The target is a polymerase nucleotidyl transferase domain-containing protein.

Target sequence: MPYLNLSEEKALNEFSSKVKGVLGKNLYELKLFGSKSTGGFHTESDIDVLIIVNKRDEQTLDAISDALLDVELEYNSRISPVVLTIVEFLQNQKHQTLFYHEVERNGVTL

Starting nanobody, numbered sequentially along the chain: QLQLVESGGGLVQAGGSLRLSCTASGSIYKAGWFRQGPGKEREFVASINWSSGSTYYADSVKGRFTISRDNAKNTLYLQMNSLKSEDTAVYYCAAVGRYGYGRLGYHWGKGTRVTVSS

Computed backbone of the complex, before any changes:
Amino acid sequence: MPYLNLSEEKALNEFSSKVKGVLGKNLYELKLFGSKSTGGFHTESDIDVLIIVNKRDEQTLDAISDALLDVELEYNSRISPVVLTIVEFLQNQKHQTLFYHEVERNGVTL
Amino acid sequence: QLQLVESGGGLVQAGGSLRLSCTASGSIYKAGWFRQGPGKEREFVASINWSSGSTYYADSVKGRFTISRDNAKNTLYLQMNSLKSEDTAVYYCAAVGRYGYGRLGYHWGKGTRVTVSS
């Protein structure tokens, strides 16, 4: 992870592992993006994580929230997930949004 | 943005009880209590899954503390019984909530002080 300290890297790795485990086939893609992927951060910058799923229902959000709380209880690393469906991400691509360009240019697959 | 407001802290004698409350301004998926004692790092106390009601406790508080929630009041509680001097700390409410565009946020309250005297 190019711009994470040791604690942040451990937190993100644990979060990534938990999300992959609880979402299984519902998980399409998991990426680090934002200032921690580019080095344009300051000490209080969030660790932005894009989670692309097939289905975003209450059970999916509950599972991700459980994983986030469990990791942040130990690390307090400021992980900030953004959860989109495949359709929503493809709309960002279609419309060439700033968000889409940030993810495509600087995103790191987790 | 989700805001969390704690209340219920105070001075209590060892063996006594206190009930902490934390009121949230928005939707919660999971919430919990943490504490930081004098000169110590912050530690986990208890958590609750908002939809299922499932609870989890640190070993040091099992059997003495009970976490609960009231969906209608959007409020998290911590009932603390059989208090010990080592329970002296600032207690923080924390929660994972949702705000726009699919983003989840981990939020903290400002804390409420609990002092347990011998």

All structures and binding outcomes here are computed predictions, not laboratory measurements.

## Step 1: Y106V

Where does the Y106V variant land relative to the starting nanobody, our first baseline? Far above it in predicted binding, so it becomes the new baseline.

In the binder's CDR3 loop, Y106 rests against L68, L69 and E72 on a target helix. Valine keeps all of these contacts. Meanwhile, binder W108 gains a hydrogen bond to target E72, and binder F34 takes over from V96 in touching target L69. The smaller side chain probably covers the leucines while letting its neighbours settle against the helix.

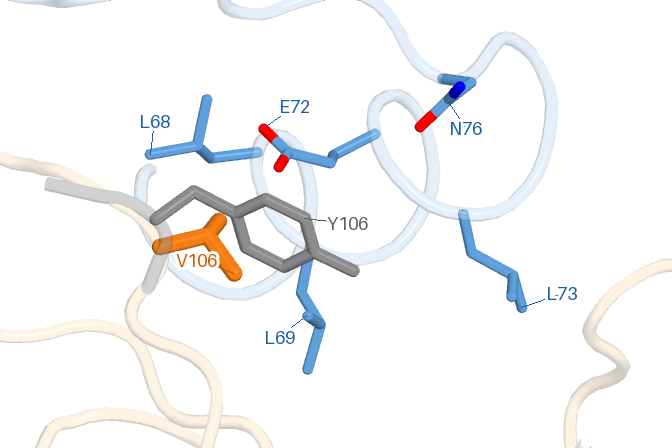
Y106V beside target L68, L69 and E72, with the old side chain in gray, the new one in orange and target residues in blue. Throughout, dashed lines are the polar contacts of just the one model drawn; a bond that most other predictions lack is treated as absent in the text.

## Step 2: N49Y

Where does N49Y stand against this baseline? Level with it in the prediction, so the baseline keeps N49.

In the binder's CDR2, N49 hydrogen-bonds to target D66. Tyrosine does too, and also lies against target D62 and D66. Elsewhere, binder L104 gains a backbone hydrogen bond to target S80 but leaves target I64, while binder F44 and W108 lose their links to target L73 and E72. The gains and losses may cancel.

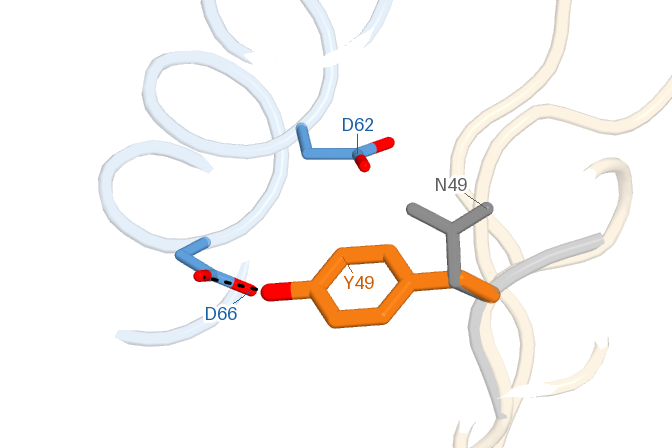
N49Y near target D62 and D66, with the old binder laid onto the new pose.

## Step 3: Y99N

Is Y99N likely to strengthen binding? No, it is predicted to be neutral, and it is not kept.

Neither tyrosine nor asparagine makes a lasting contact with the target from this CDR3 position, which probably explains why losing the ring matters so little.

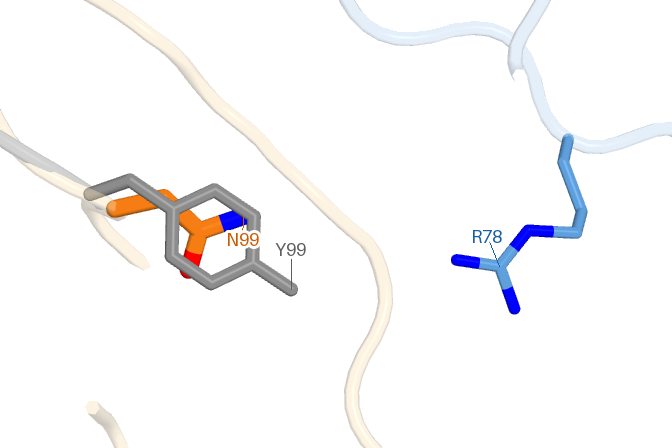
Y99N shown with target R78.

## Step 4: L104P and G105P

Would L104P with G105P make this nanobody worse or better at binding? Far worse, by the prediction, and both mutations are dropped.

In the baseline, binder L104 nestles against target I64 and P81, and its backbone hydrogen-bonds to that of P81. Binder G105 only grazes target L68. The variant cannot be placed reliably on the target, so its contacts are unknown. Proline lacks a backbone NH and restricts the chain's shape, so two in a row plausibly disrupt the backbone pairing, though neither can be blamed alone.

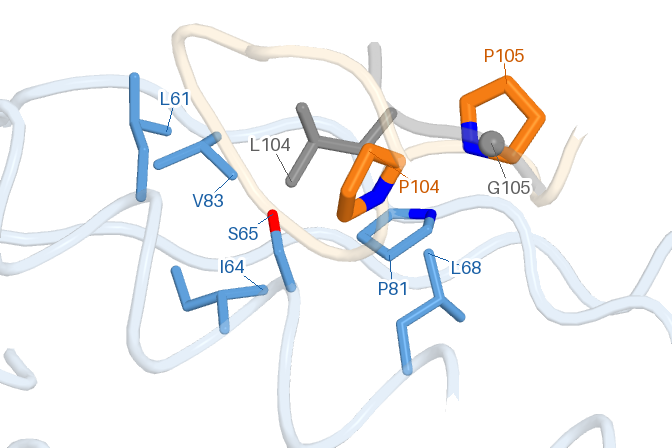
L104P and G105P laid onto the earlier design's pose, near target I64, L68, P81 and V83.

## Step 5: K30S

Does K30S improve binding, or is it a liability? Neither: the computed effect is neutral, and K30 stays.

From CDR1, binder K30 forms salt bridges with target D66 and D70 and leans on target L69. Serine gives these up, but hydrogen-bonds to target D66 and fits against target S65. A short polar side chain seems able to compensate for the lost charge pairing.

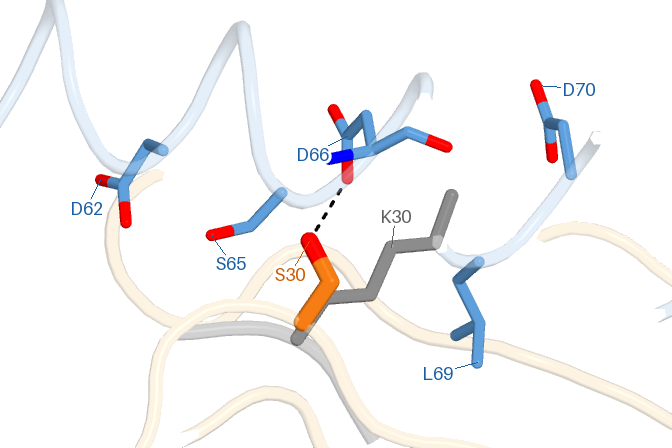
K30S beside target S65, D66, L69 and D70.

## Step 6: G102Y and L104V

Where does a variant with G102Y and L104V land? On par with the baseline in predicted binding, so neither mutation is carried forward.

Binder Y102 adds contact with target V82 and L84, while the shorter V104 loses the leucine's packing against target I64 and P81. Both positions keep their backbone hydrogen bonds, to target V83 and P81 respectively. One mutation may offset the other, or the backbone pairing may matter more than either side chain.

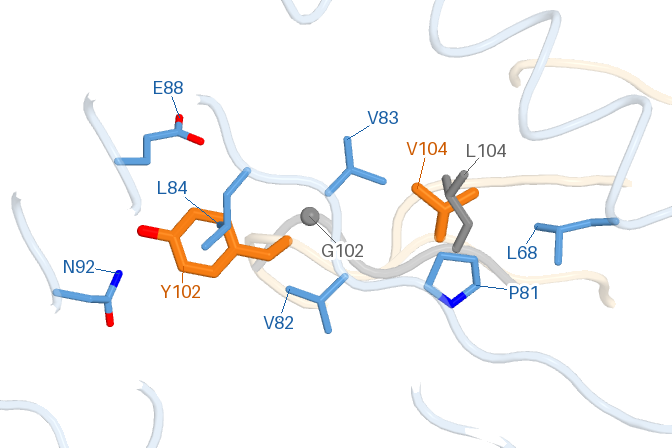
G102Y and L104V along target P81, V82, V83 and L84.

## Step 7: S51W and V96F

Where does the nanobody stand with S51W and V96F? Behind the baseline in the prediction, and the pair is discarded.

In CDR2, binder S51 hydrogen-bonds to target D62, whereas tryptophan merely brushes target E58. In CDR3, V96 touches target S65, and phenylalanine extends this to target L61 and L68. However, the binder shifts, and its K30 and F34 lose their packing against target D66, L69 and L73. Added bulk may push it out of place, but the two mutations' effects cannot be separated.

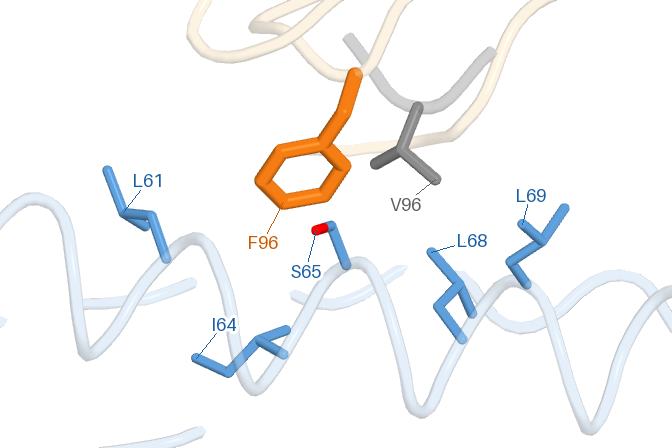
V96F among target L61, I64, S65, L68 and L69.

## Step 8: Y101R

Is Y101R likely to strengthen binding? No, the prediction suggests it is neutral, so Y101 remains.

In CDR3, binder Y101 lies against target L84 and hydrogen-bonds to target N92. Arginine only skims target V82 and L84. The contacts do not explain why this loss goes unpenalized; perhaps the tyrosine contributes little.

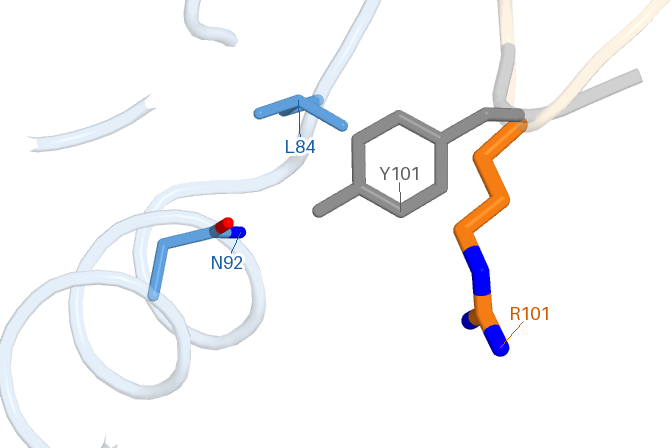
Y101R near target L84 and N92.

## Step 9: V96I and V106T

Would V96I together with V106T make binding worse or better? Worse, as modelled, so both valines stay.

Binder I96 keeps the contact with target S65 and also reaches target L68 and L69. Binder T106 loses those same leucines and hydrogen-bonds to target E72, which no longer bonds to binder W108. Threonine resembles valine in shape but swaps a methyl for a hydroxyl, which may suit the leucine patch poorly. Crowding by isoleucine could also contribute.

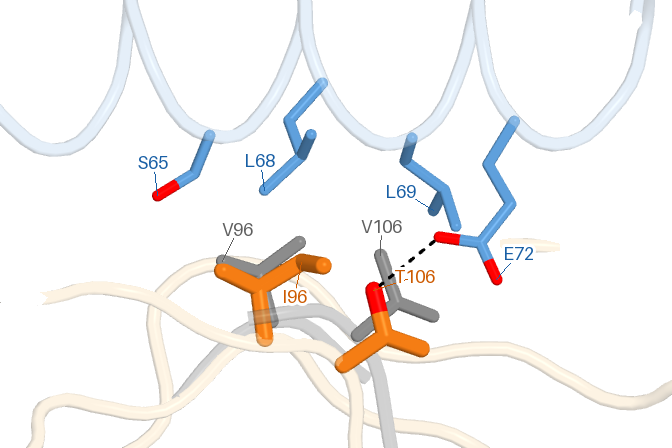
V96I and V106T facing target S65, L68, L69 and E72.

## Step 10: R103F and V106M

Does combining R103F with V106M improve binding, or is it a liability? It is a large predicted liability, and the baseline is unchanged.

Binder R103 makes a salt bridge with target D48, hydrogen-bonds to target S80 and rests on target V82. A phenylalanine side chain can supply neither the charge nor the hydrogen bonds. Methionine, meanwhile, puts a longer chain where V106 fits against the target helix. No dependable binding arrangement emerges for the variant, and either mutation, or both, could be responsible.

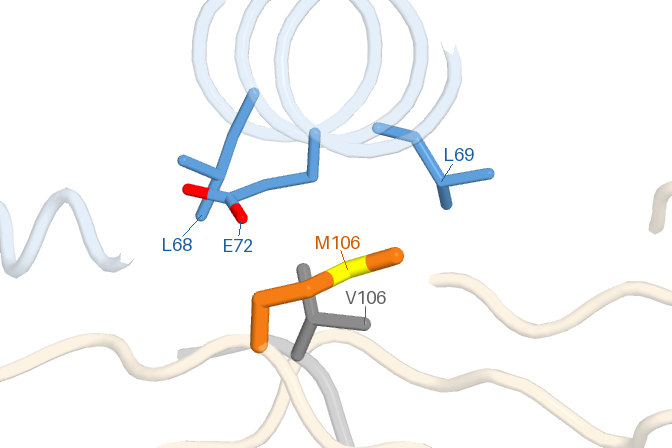
V106M shown with target L68, L69 and E72.

## Step 11: Y29L and G105Q

Where does the variant with Y29L and G105Q land relative to the baseline? Above it in predicted binding, so both join Y106V in the new baseline.

In CDR1, binder Y29 sits against target L61, while leucine makes only glancing contact with target L61 and S65. In CDR3, Q105 lightly touches target D46 and S80, where glycine grazed target L68. The clearer changes lie elsewhere: binder S51 gains a hydrogen bond to target E58, binder R98 meets target L61, and binder V96 replaces F34 against target L69. The benefit may come from a subtle resettling of the interface, and cannot be assigned to either mutation alone.

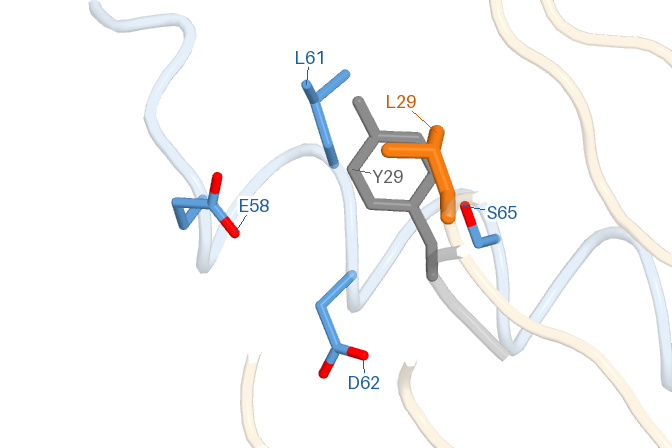
Y29L near target E58, L61, D62 and S65.

## Step 12: N49Y

Where does N49Y stand when made on this baseline? Ahead of it in the prediction, and the variant becomes the baseline.

Binder N49 now hydrogen-bonds to target D62. Tyrosine again lies across target D62 and D66 and hydrogen-bonds to D66, but this time the only loss elsewhere is the packing of binder K30 against D66. That smaller cost may explain the difference from step 2. A mutation's value can depend on the sequence around it.

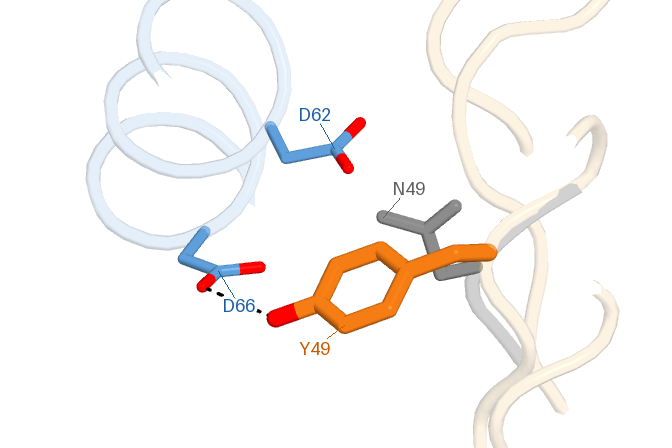
N49Y beside target D62 and D66.

## Step 13: R98W

Is R98W likely to strengthen binding? No, it is expected to be neutral, and it is not adopted.

In CDR3, binder R98 sits close to target R56, another positive charge. Tryptophan removes that pairing but makes scant contact with target L61. Binder L29 and W108 gain some packing, while L104 loses its contact with target V83, so any benefits seem small or offset.

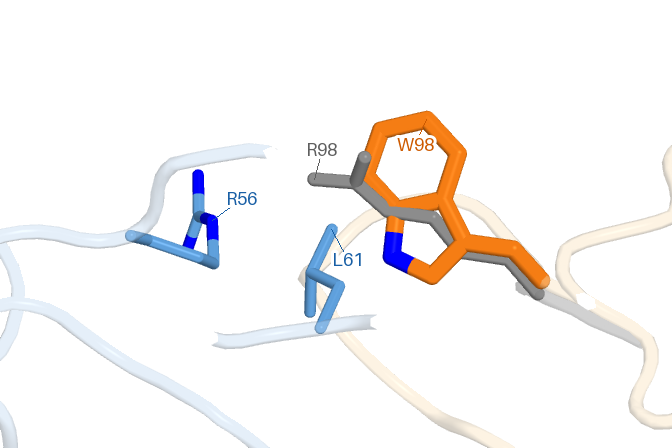
R98W near target R56 and L61.

## Step 14: G102S

Would G102S make the nanobody worse or better at binding? Neither, according to the prediction, so G102 stays.

Serine preserves the backbone hydrogen bond to target V83 and adds packing against it. Binder Y101 and W108 pick up contacts with target R56 and L73, but W108 loses its hydrogen bond to target E72. As in step 6, position 102 appears to accept a side chain while its backbone stays paired.

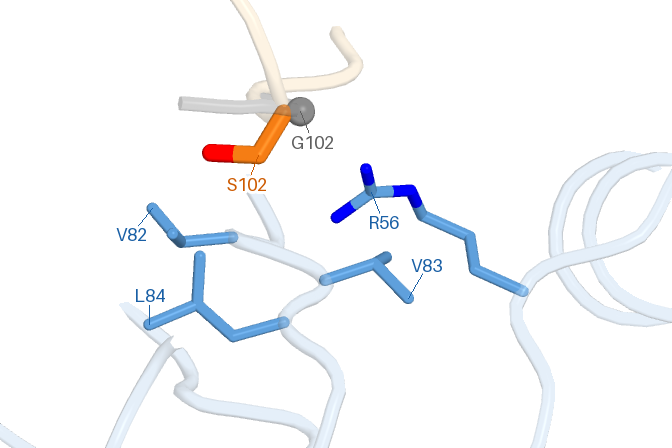
G102S alongside target R56, V82, V83 and L84.

## Step 15: R98Q

Does R98Q improve binding, or is it a liability? Neither: modelled binding is about the same, and R98 is retained.

Glutamine removes the positive charge near target R56 and only brushes target L61. Since two very different uncharged replacements both leave the outcome level, the repulsion is probably minor.

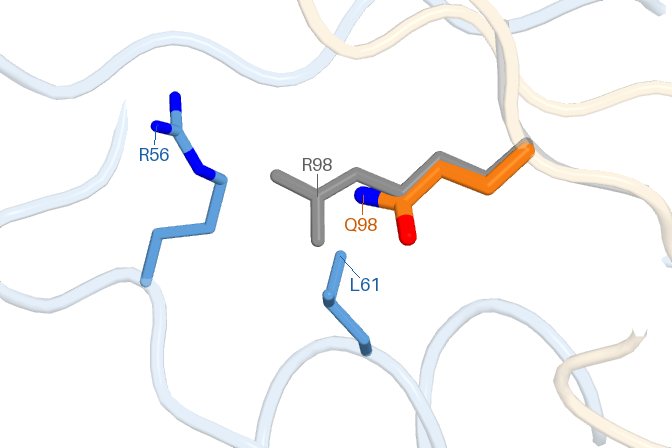
R98Q near target R56 and L61.

## Step 16: K30E and S52G

Where does a variant with K30E and S52G land? Below the baseline in predicted binding, so neither mutation is kept.

Binder E30 still touches target S65 and L69 and makes hydrogen bonds to the helix, but the salt bridge with target D66 gives way to two neighbouring negative charges. In CDR2, G52 loses serine's faint contact with target E58. Binder S51 and W108 also lose their hydrogen bonds, although R98 gains a salt bridge to target E58. Charge reversal is a plausible cause, but a contribution from S52G cannot be excluded.

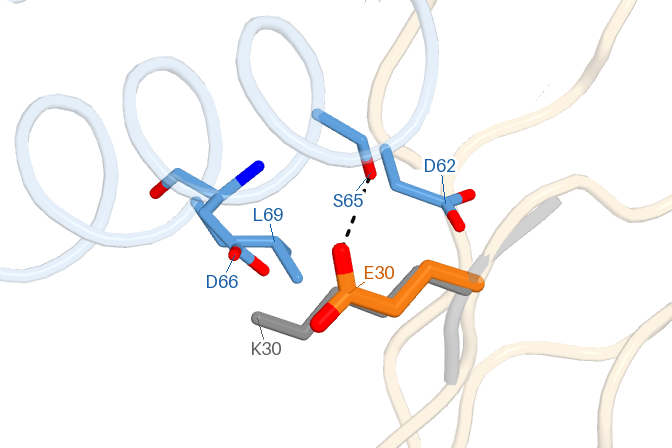
K30E beside target D62, S65, D66 and L69.

## What the predictions favor

The best design of the series carries Y29L, N49Y, G105Q and Y106V. It is predicted to bind far better than the start, with a confidently modelled interface.

Final sequence: QLQLVESGGGLVQAGGSLRLSCTASGSILKAGWFRQGPGKEREFVASIYWSSGSTYYADSVKGRFTISRDNAKNTLYLQMNSLKSEDTAVYYCAAVGRYGYGRLQVHWGKGTRVTVSS

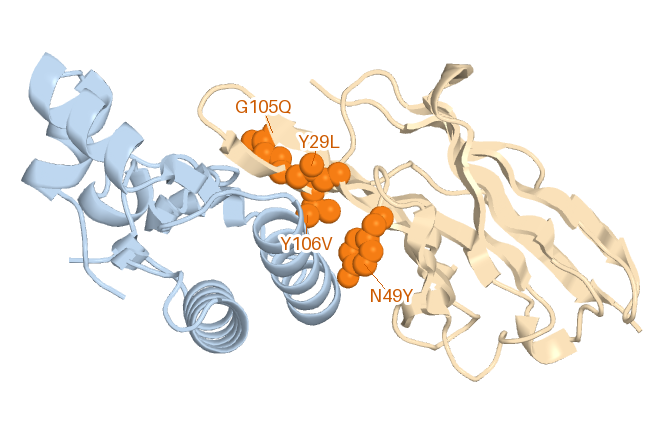
The whole final complex, with the target in pale blue, the binder in pale orange and the side chains that differ from the start as orange spheres.

Along the target helix, the predictions favor a compact hydrophobic residue at binder position 106, with valine against target L68 and L69. Nearby, binder V96 meets target S65, F34 covers target L73 and W108 hydrogen-bonds to target E72. The target's acidic E58, D62 and D66 suit hydrogen-bond donors or positive charge: lysine or serine at binder position 30, serine at 51 and tyrosine at 49. That tyrosine helps only in the design that already has L29 and Q105.

Along the target strand, the predictions favor backbone pairing of binder positions 102 and 104 with target V83 and P81. Between them, binder R103 forms a salt bridge with target D48, while Q105 hydrogen-bonds to target D46 in the final design. Binder positions 98, 99, 101 and 102 tolerate the replacements tried.

The changes to avoid all come from paired mutations, so the individual causes remain inferences. The predictions most strongly disfavor prolines at 104 and 105, and the loss of R103 combined with methionine at 106. They also disfavor bulky aromatics at 51 and 96, threonine at 106 alongside isoleucine at 96, and a negative charge at 30 alongside glycine at 52.